The target is TsaE from Negativicoccus, a protein involved in making the tRNA modification threonylcarbamoyladenosine. Its binding site combines an exposed strand, a neighbouring helical surface and the loops around them.

Target sequence: MKQQAVFITKGQEETRRLGTIFARHAYDGLYLALAGDLGAGKTQLAKGVAQGLGITGEVTSPTFTILHEYDAEPLAFHHFDLYRLESAAELSNIGFEEFGREGVTLVEWADKFLEELPRHAVQVEMHKQDEMTREIIVRAQDKKAQQWLEEVAADVARA

The starting design is a 76-residue minibinder: QVPLVSSANTHEFIREHQRRFLAAVAAEDEEDRRRKERVDTVDFRVPARGGRNPLDFRAVFRARGGRWSLDLTLLR

Here is the predicted structure of the unmutated complex.
């Protein structure tokens, strides 16, 4: 079972394409916990995931809005951004845990409140290497997530 | 004055409001649903667990062309 994979992307379009591949293999309960500084590509990856789920409208980071939720077939998409939250208590007050149980969840700035993440969360660390290059390290501890990661890695290798 | 919603009920409160919103949209003529974006907004307040101040939220529900979305904003 694949516990970790590293992906290298060159430019925003490749990062978005990686997101579409994440979505292509999505399962009910897929939970992507994104970490990375500003400019690391979190929003581009999120756009790719949304696109791969069939969402056709504009997808933006919900930095000022904590949650954007979109209907999608067959899986709804929940896009969180935790940047503006000041405490874990604020997170629990919105029923954050409940939103992450169904559909596909993507959380930007997830490393702010690591203890609040579900055990089945896929950790996605994004690092800017230079203006074009991003290193995207994906770690899966749950069996279903590891199976997903294996499928994603195989898909990327065929491209 | 805005509804006061316990932290344990926030998710269900949002889903109950969403259900009513989408039912109203579904009751419209097909032509109106295709042409117009329907928008509904509800503000609500949640007592902060372990904190001293309640939190104010805004939920914005949208429907257009048979698709829906939800935005949730912390107002403070």
């Amino acid at each position: 079972m694949k516990q970790q994979a590293v992906f290298i992307t060159k430019g925003q379009e490749e990062t978005r394409r990686l997101g579409t591949i994440f979505a292509r293999h999505a399962y009910d309960g897929l939970y992507l916990a994104l970490a990375g500084d500003l400019g690391a590509g979190k929003t581009q990856l999120a756009k790719g995931v949304a696109q791969g789920l069939g969402i056709t409208g504009e997808v933006t980071s919900p930095t000022f809005t904590i949650l954007h939720e979109y209907d999608a077939e067959p899986l709804a998409f929940h896009h969180f951004d935790l940047y503006r939250l000041e405490s874990a208590a604020e997170l629990s007050n919105i029923g954050f845990e409940e939103f992450g149980r169904e559909g596909v969840t993507l959380v930007e700035w997830a490393d702010k409140f690591l203890e609040e993440l579900p055990r089945h969360a896929v950790q996605v660390e994004m690092h800017k290497q230079d203006e074009m290059t991003r290193e995207i390290i994906v770690r899966a501890q749950d069996k279903k997530a590891q199976q997903w990661l294996e499928e994603v890695a195989a898909d990327v290798a065929r491209a | 004055q805005v509804p006061l919603v316990s932290s344990a009920n926030t998710h269900e409160f949002i889903r109950e409001h969403q259900r009513r919103f989408l039912a109203a949209v579904a009751a419209e003529d097909e032509e109106d649903r295709r042409r117009k974006e329907r928008v509904d907004t509800v503000d609500f307040r949640v007592p902060a667990r372990g904190g001293r101040n309640p939190l104010d939220f805004r939920a914005v529900f949208r429907a257009r062309g048979g698709r829906w979305s939800l935005d949730l904003t912390l107002l403070r």

The binder's third strand pairs with the target strand running from Ile66 to Tyr70, while its first helix lies against target Asn93, Ile94, Glu98 and Phe99. All structures and outcomes here are computed predictions, and no binding has been measured. Each design mutates the best binder so far, called the working design, and is compared with it.

Design 1. What does T73D do in the binder's third strand?

Result: Predicted binding is stronger, and T73D enters the working design. Aspartate keeps threonine's hydrogen bond and contact with target Thr65 and also reaches target Phe64. Elsewhere, binder Thr10 settles against target Asn93, and binder Ser69 against target Tyr70. The gain may reflect this broader fit.

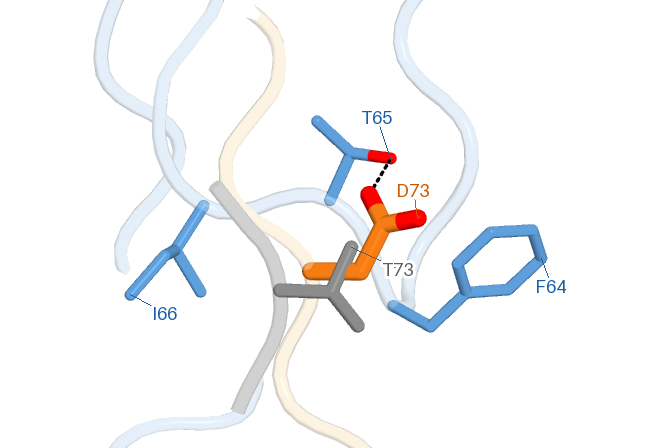
T73D, with the old side chain in gray, the new one in orange, and target Phe64, Thr65 and Ile66 in blue. Here and below, any dashes link polar atoms that lie close in one sampled model; the text follows the consensus of the predictions, so the two can differ.

Design 2. How does S7A, in the first helix, compare?

Result: Predicted affinity is about the same, so serine stays. Alanine touches target Asn93 as serine does, suggesting that this contact does not need a hydroxyl. Binder Arg67 loses a hydrogen bond to the backbone of target Asp71 at no evident cost.

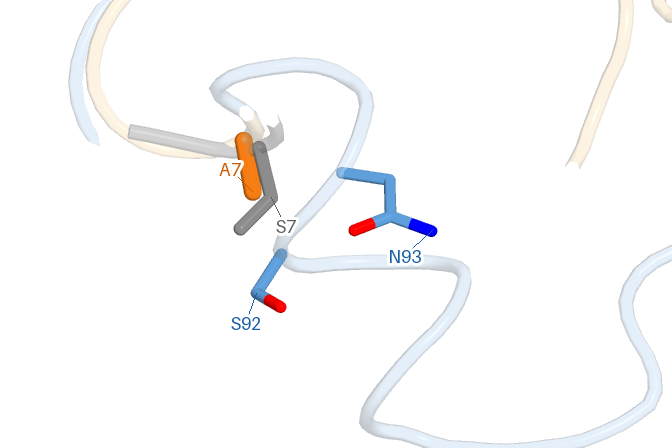
S7A beside target Ser92 and Asn93.

Design 3. What follows from the loop mutation R52Y?

Result: The design performs much like the working design in silico and is set aside. Arginine and tyrosine both rest against target Ala89, so exchanging a charge for a ring brings no new partner.

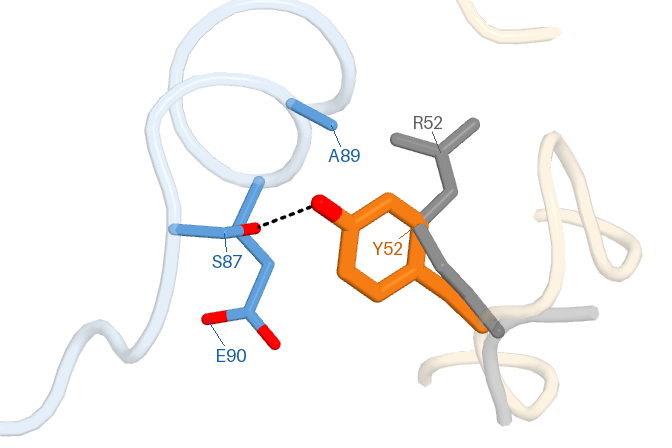
R52Y with target Ser87, Ala89 and Glu90.

Design 4. What is the effect of L74A in the third strand?

Result: It is predicted to bind more weakly, and leucine stays. Binder Leu74 makes a backbone hydrogen bond with target Phe64, whereas alanine only grazes target Ile66. Binder Phe57 gains a contact with target Asn93, but binder Leu55, Ser69 and Leu72 lose contacts. Since alanine has the same backbone groups, the larger side chain probably helps hold the strand in place.

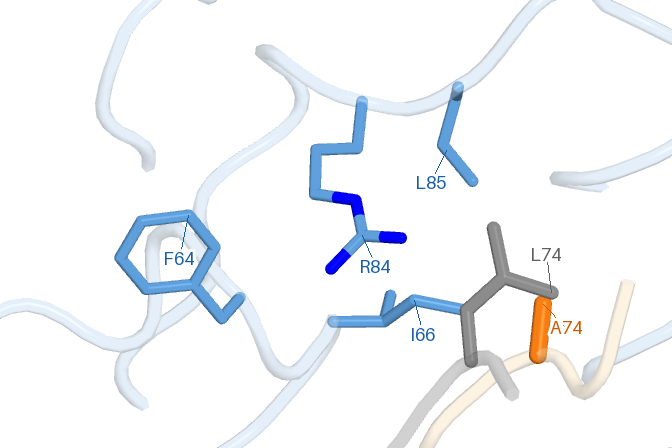
L74A among target Phe64, Ile66, Arg84 and Leu85.

Design 5. How does L70K fare on the same strand?

Result: Predicted affinity decreases sharply, and the mutation is dropped. Binder Leu70 lies against target Glu69 and pairs with its backbone. With lysine, the binder cannot be placed reliably, so there are no new contacts to interpret. A nearby glutamate might seem to invite a positive charge, but the position appears to prefer leucine's nonpolar bulk.

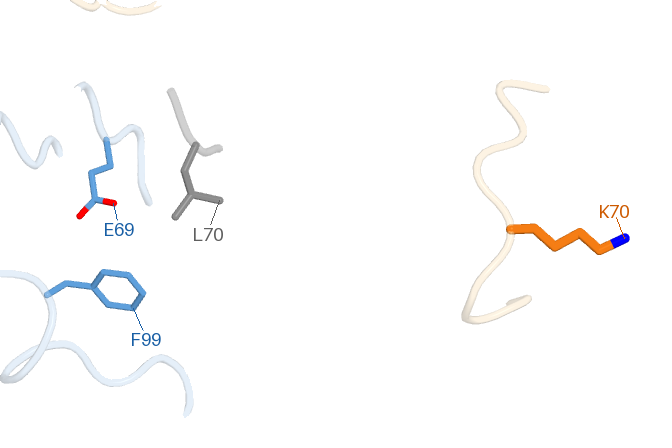
L70K, overlaid on the working design's pose, with target Glu69 and Phe99.

Design 6. What happens with I14L+L72Y, in the first helix and third strand?

Result: The pair underperforms in silico and is not kept. Binder residue 14 touches target Phe99 either way. Binder Tyr72 preserves the strand pairing, trades side-chain contact with target Ile66 for Phe99, and hydrogen bonds to the backbone of target Ile94. Among other shifts along the strand, binder Leu74 loses its backbone bond to target Phe64. The larger ring may displace the strand, though neither mutation is tested alone.

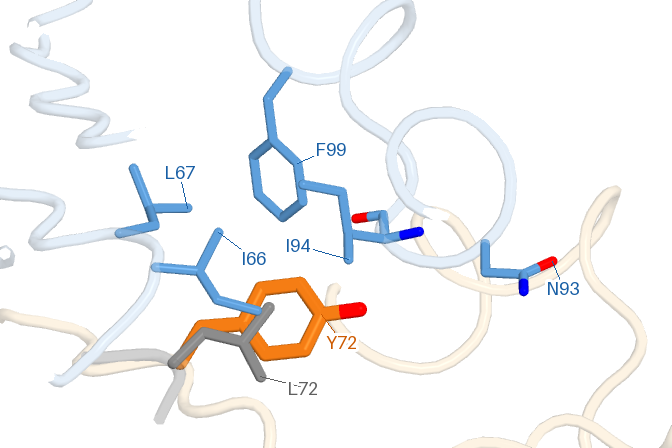
L72Y with target Ile66, Leu67, Asn93, Ile94 and Phe99.

Design 7. What does H11Y do in the first helix?

Result: This design is predicted to bind more tightly, and H11Y is carried forward. Like histidine, tyrosine lies against target Glu98 and Phe99, while binder Trp68 loses contact with target Tyr70. The contacts alone do not explain the gain; perhaps the larger ring covers the same patch more fully.

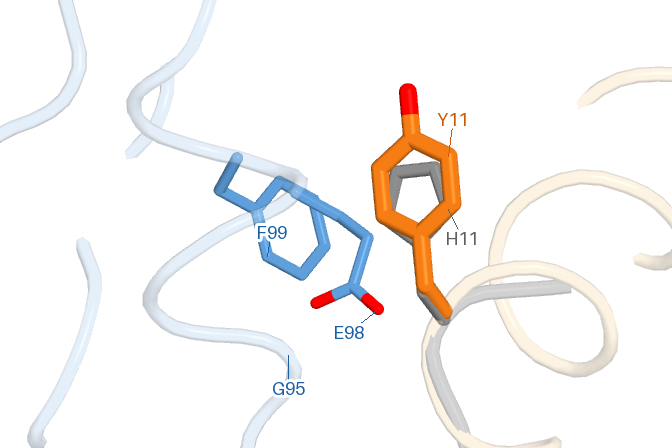
H11Y beside target Gly95, Glu98 and Phe99.

Design 8. How does the loop mutation A48D compare?

Result: Predicted binding is essentially unchanged, and alanine remains. Neither residue makes lasting contact with the target. Binder Phe57 and Leu72 lose side-chain contact with target Ile66, without an apparent penalty.

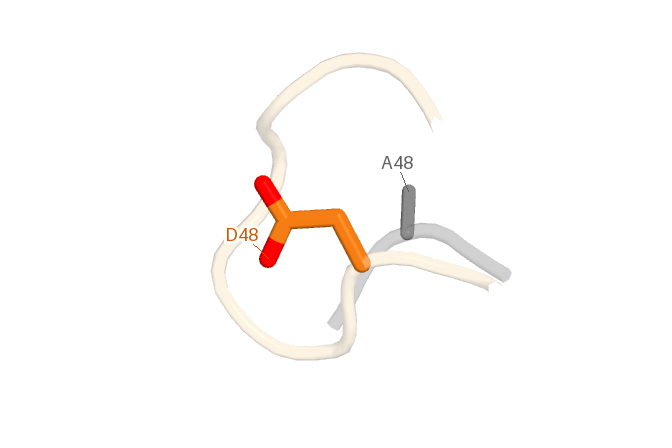
A48D, with no target residue near enough to draw.

Design 9. What comes of S7T+L72T, in the first helix and third strand?

Result: Predicted binding is far weaker, so both are discarded. Binder Thr7 lacks serine's steady contact with target Asn93. Binder Thr72 still pairs with the backbone of target Ile66 and Leu67, but loses leucine's contacts with Ile66 and Ile94. A short, polar side chain plausibly leaves that hydrophobic surface poorly covered, although S7T may share the blame.

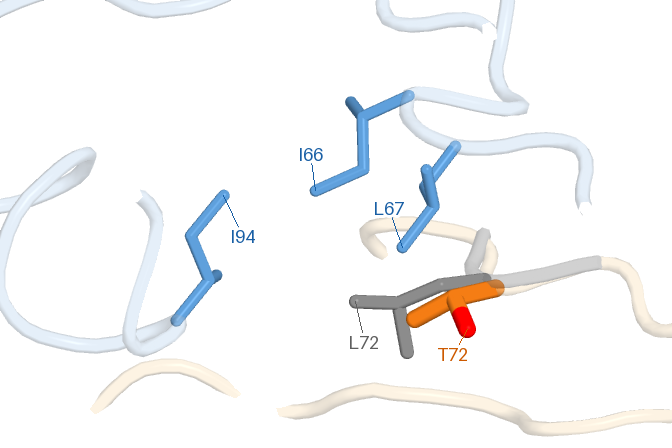
L72T with target Ile66, Leu67 and Ile94.

Design 10. How does R62Q+L72K, in the second and third strands, fare?

Result: It is predicted to bind far worse and is not adopted. No dependable arrangement of the complex emerges. In the working design, binder Arg62 has no steady target partner, whereas Leu72 nestles against target Ile66 and Ile94. That makes L72K the likelier cause, though this pair cannot establish it.

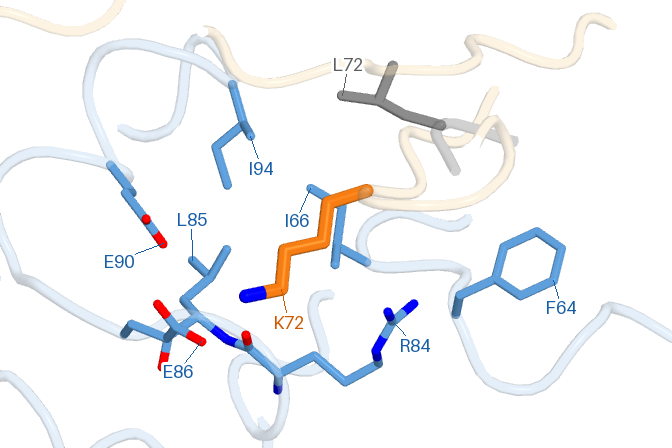
L72K, overlaid on the working design's pose, with target residues including Phe64, Ile66, Glu90 and Ile94.

Design 11. What is the effect of Y11K in the first helix?

Result: Predicted affinity decreases, and tyrosine stays. Lysine still touches target Glu98 and Phe99 and adds a hydrogen bond to the Glu98 backbone. However, binder Ile14, Arg15 and Leu70 all lose contact with target Phe99. A ring at position 11 may organize a cluster that is worth more than the added bond.

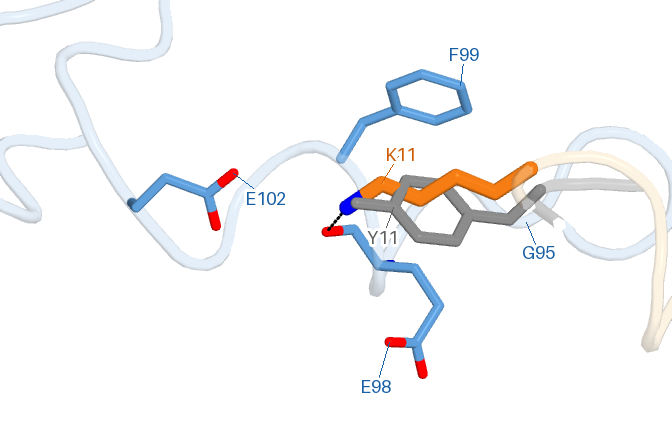
Y11K with target Gly95, Glu98, Phe99 and Glu102.

Design 12. What happens with S7L+D73Q, in the first helix and third strand?

Result: The combination is predicted to bind more weakly and is left behind. Binder Leu7 keeps the contact with target Asn93. Binder Gln73 still touches target Phe64 and Thr65 but loses the hydrogen bond to Thr65, which binder Asp71 picks up. Both threonine and aspartate make that bond from position 73, so its loss there may matter, but the two mutations cannot be separated.

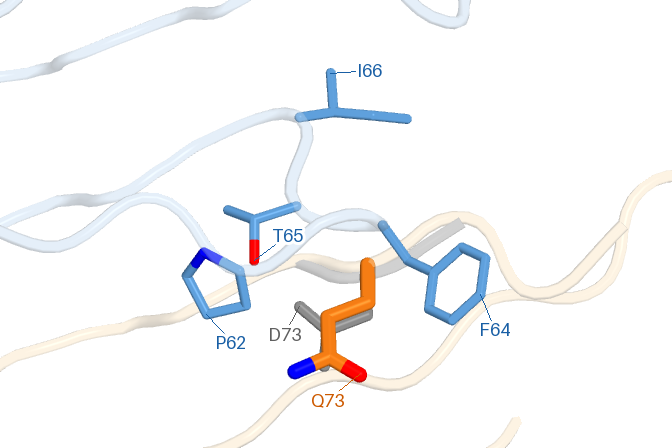
D73Q beside target Pro62, Phe64, Thr65 and Ile66.

Design 13. What comes of R49P+F57Y, in a loop and the second strand?

Result: The pair outperforms the working design in silico, and both mutations are kept. Binder residue 49 has no steady target contact before or after. Binder Tyr57 retains phenylalanine's contacts with target Ile66, Asn93 and Ile94, and adds hydrogen bonds to Asn93 and the Glu90 backbone. Binder Leu72 shifts from target Ile66 toward Leu67 and Phe99, and binder Leu74 reaches target Glu90. The new hydroxyl is a plausible explanation, but proline could also help by stiffening the loop.

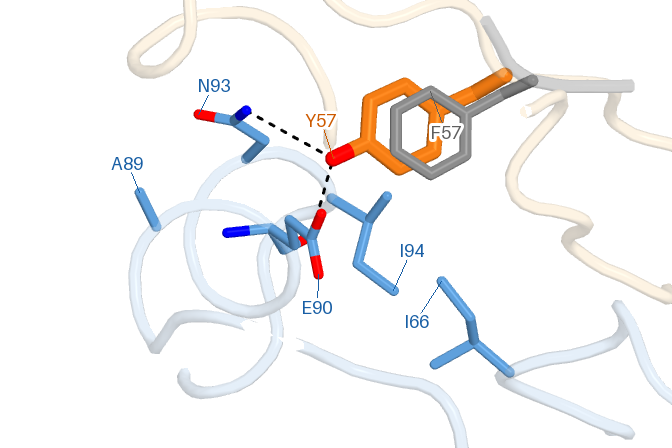
F57Y among target Ile66, Ala89, Glu90, Asn93 and Ile94.

Design 14. What does the charge reversal R52D do in its loop?

Result: Predicted affinity holds roughly steady, and arginine is retained. In this background neither side chain consistently meets the target, which probably explains why the charge matters little.

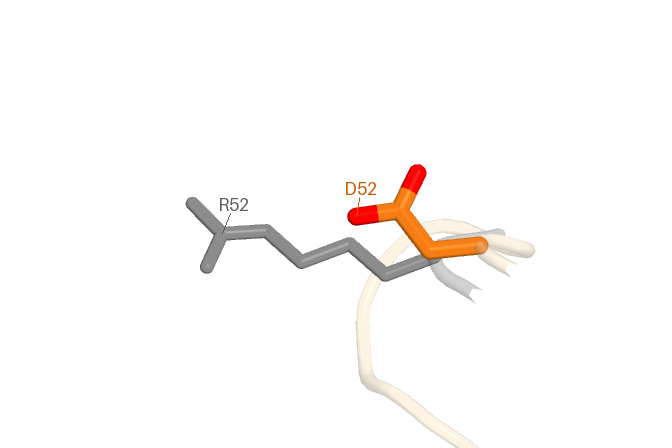
R52D, with no target residue close enough to show.

Design 15. How does N53K+D71Q, in a loop and the third strand, compare?

Result: There is little change in predicted binding, and neither mutation is kept. Binder residue 53 has no steady target partner in either form. Binder Gln71 keeps aspartate's hydrogen bond to target His68, leans against that residue and adds a bond to target Thr65. Such polar bonds may do little more than replace bonds to water.

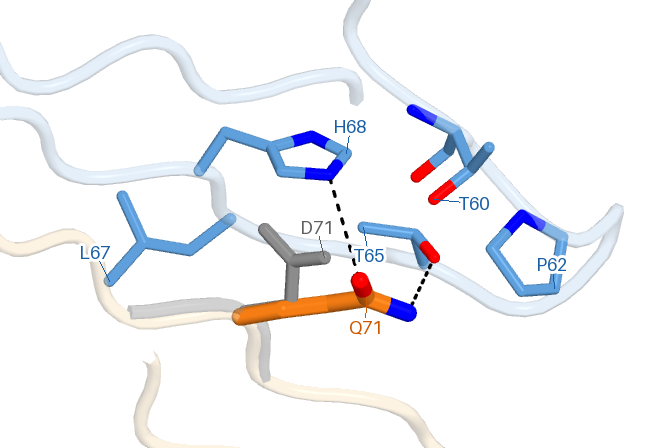
D71Q with target Thr60, Pro62, Thr65, Leu67 and His68.

Design 16. What does L72K do by itself in the third strand?

Result: Predicted binding is much weaker, so leucine stays. Lysine preserves the strand pairing and the contacts with target Leu67, Ile94 and Phe99, and even bonds to the Ile94 backbone. Meanwhile, binder Thr10 loses contact with target Ile94, and target Glu90 loses its hydrogen bond from binder Tyr57 and its contact with binder Leu74. Burying a charge among hydrophobic groups is the likely cost, and this mutation alone could account for Design 10.

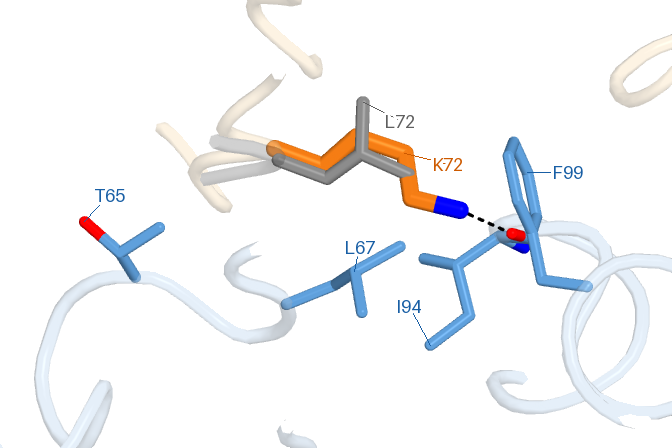
L72K with target Thr65, Leu67, Ile94 and Phe99.

Design 17. What follows from T10S in the first helix?

Result: It is predicted to bind about equally well, and threonine remains. Serine fits less closely against target Asn93 but keeps the hydrogen bond to its backbone and the contact with target Ile94. Threonine's extra methyl group appears dispensable.

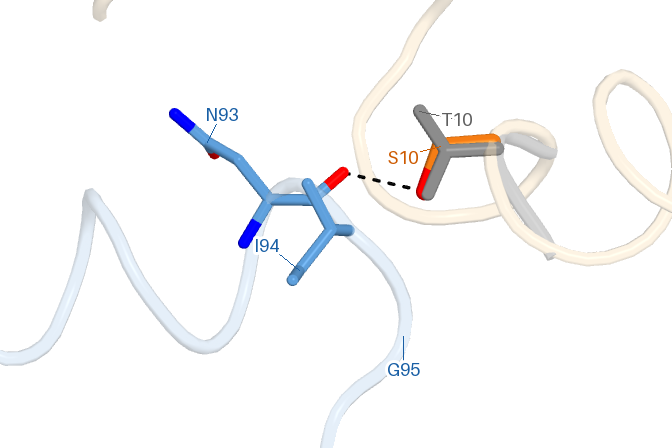
T10S beside target Asn93, Ile94 and Gly95.

Design 18. How does L55T fare in the second strand?

Result: The two designs are about level in silico, so leucine is retained. Binder Leu55 rests on target Glu90, while threonine only brushes Glu90 and Asn93. The fuller contact seems to contribute little.

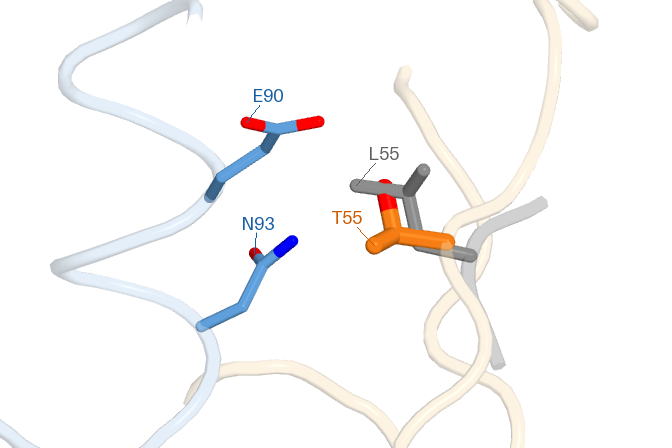
L55T with target Glu90 and Asn93.

Design 19. What does S7A do in the first helix now that binder Tyr11, Pro49 and Tyr57 are present?

Result: Predicted affinity again hardly moves, and serine stays. Both residues touch target Asn93, so the hydroxyl appears unnecessary in this background too.

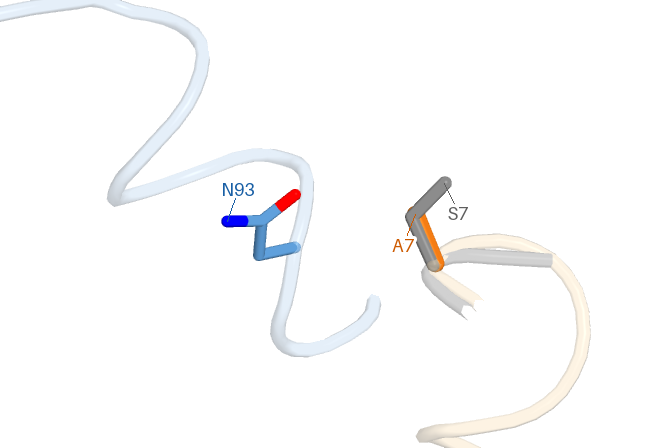
S7A beside target Asn93.

The best overall is Design 13, which carries H11Y+R49P+F57Y+T73D. It is predicted to bind far better than the starting design, and its interface is modelled with confidence.

Final sequence: QVPLVSSANTYEFIREHQRRFLAAVAAEDEEDRRRKERVDTVDFRVPAPGGRNPLDYRAVFRARGGRWSLDLDLLR

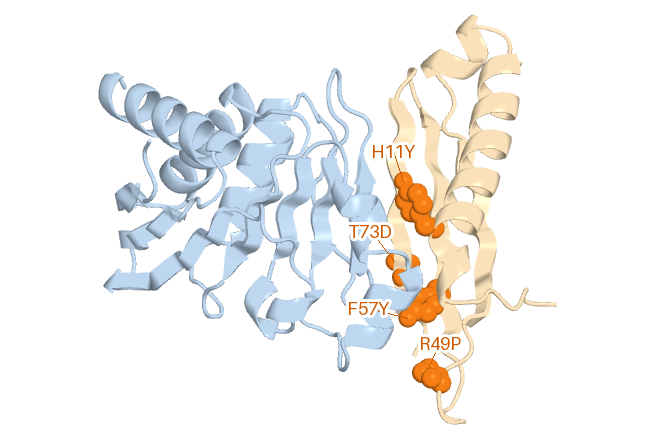
The final complex, with the target in pale blue, the binder in pale orange and the side chains of H11Y+R49P+F57Y+T73D as orange spheres.

For this target, the predictions favor a binder strand whose residues 68, 70, 72 and 74 pair with the target backbone from Phe64 to Asp71. They favor leucine at binder positions 70, 72 and 74, facing the hydrophobic surface of target Ile66, Leu67, Ile94 and Phe99. Aspartate is preferred at binder position 73, where it bonds to target Thr65 and touches Phe64.

Over the helical surface, they favor tyrosine at binder position 11, against target Glu98 and Phe99. Tyrosine also appears to suit binder position 57, where it can bond to target Glu90 and Asn93, although it is tested only alongside R49P. Binder positions 7 and 10 accept the small replacements alanine and serine respectively, and positions 48, 52, 53, 55 and 71 tolerate the mutations tried without benefit.

The predictions argue against lysine at binder positions 11, 70 and 72 and alanine at 74. Less certainly, because the evidence comes from paired mutations, they disfavor tyrosine or threonine at 72 and glutamine at 73. An added hydrogen bond appears worth having only when the hydrophobic fit around it is preserved.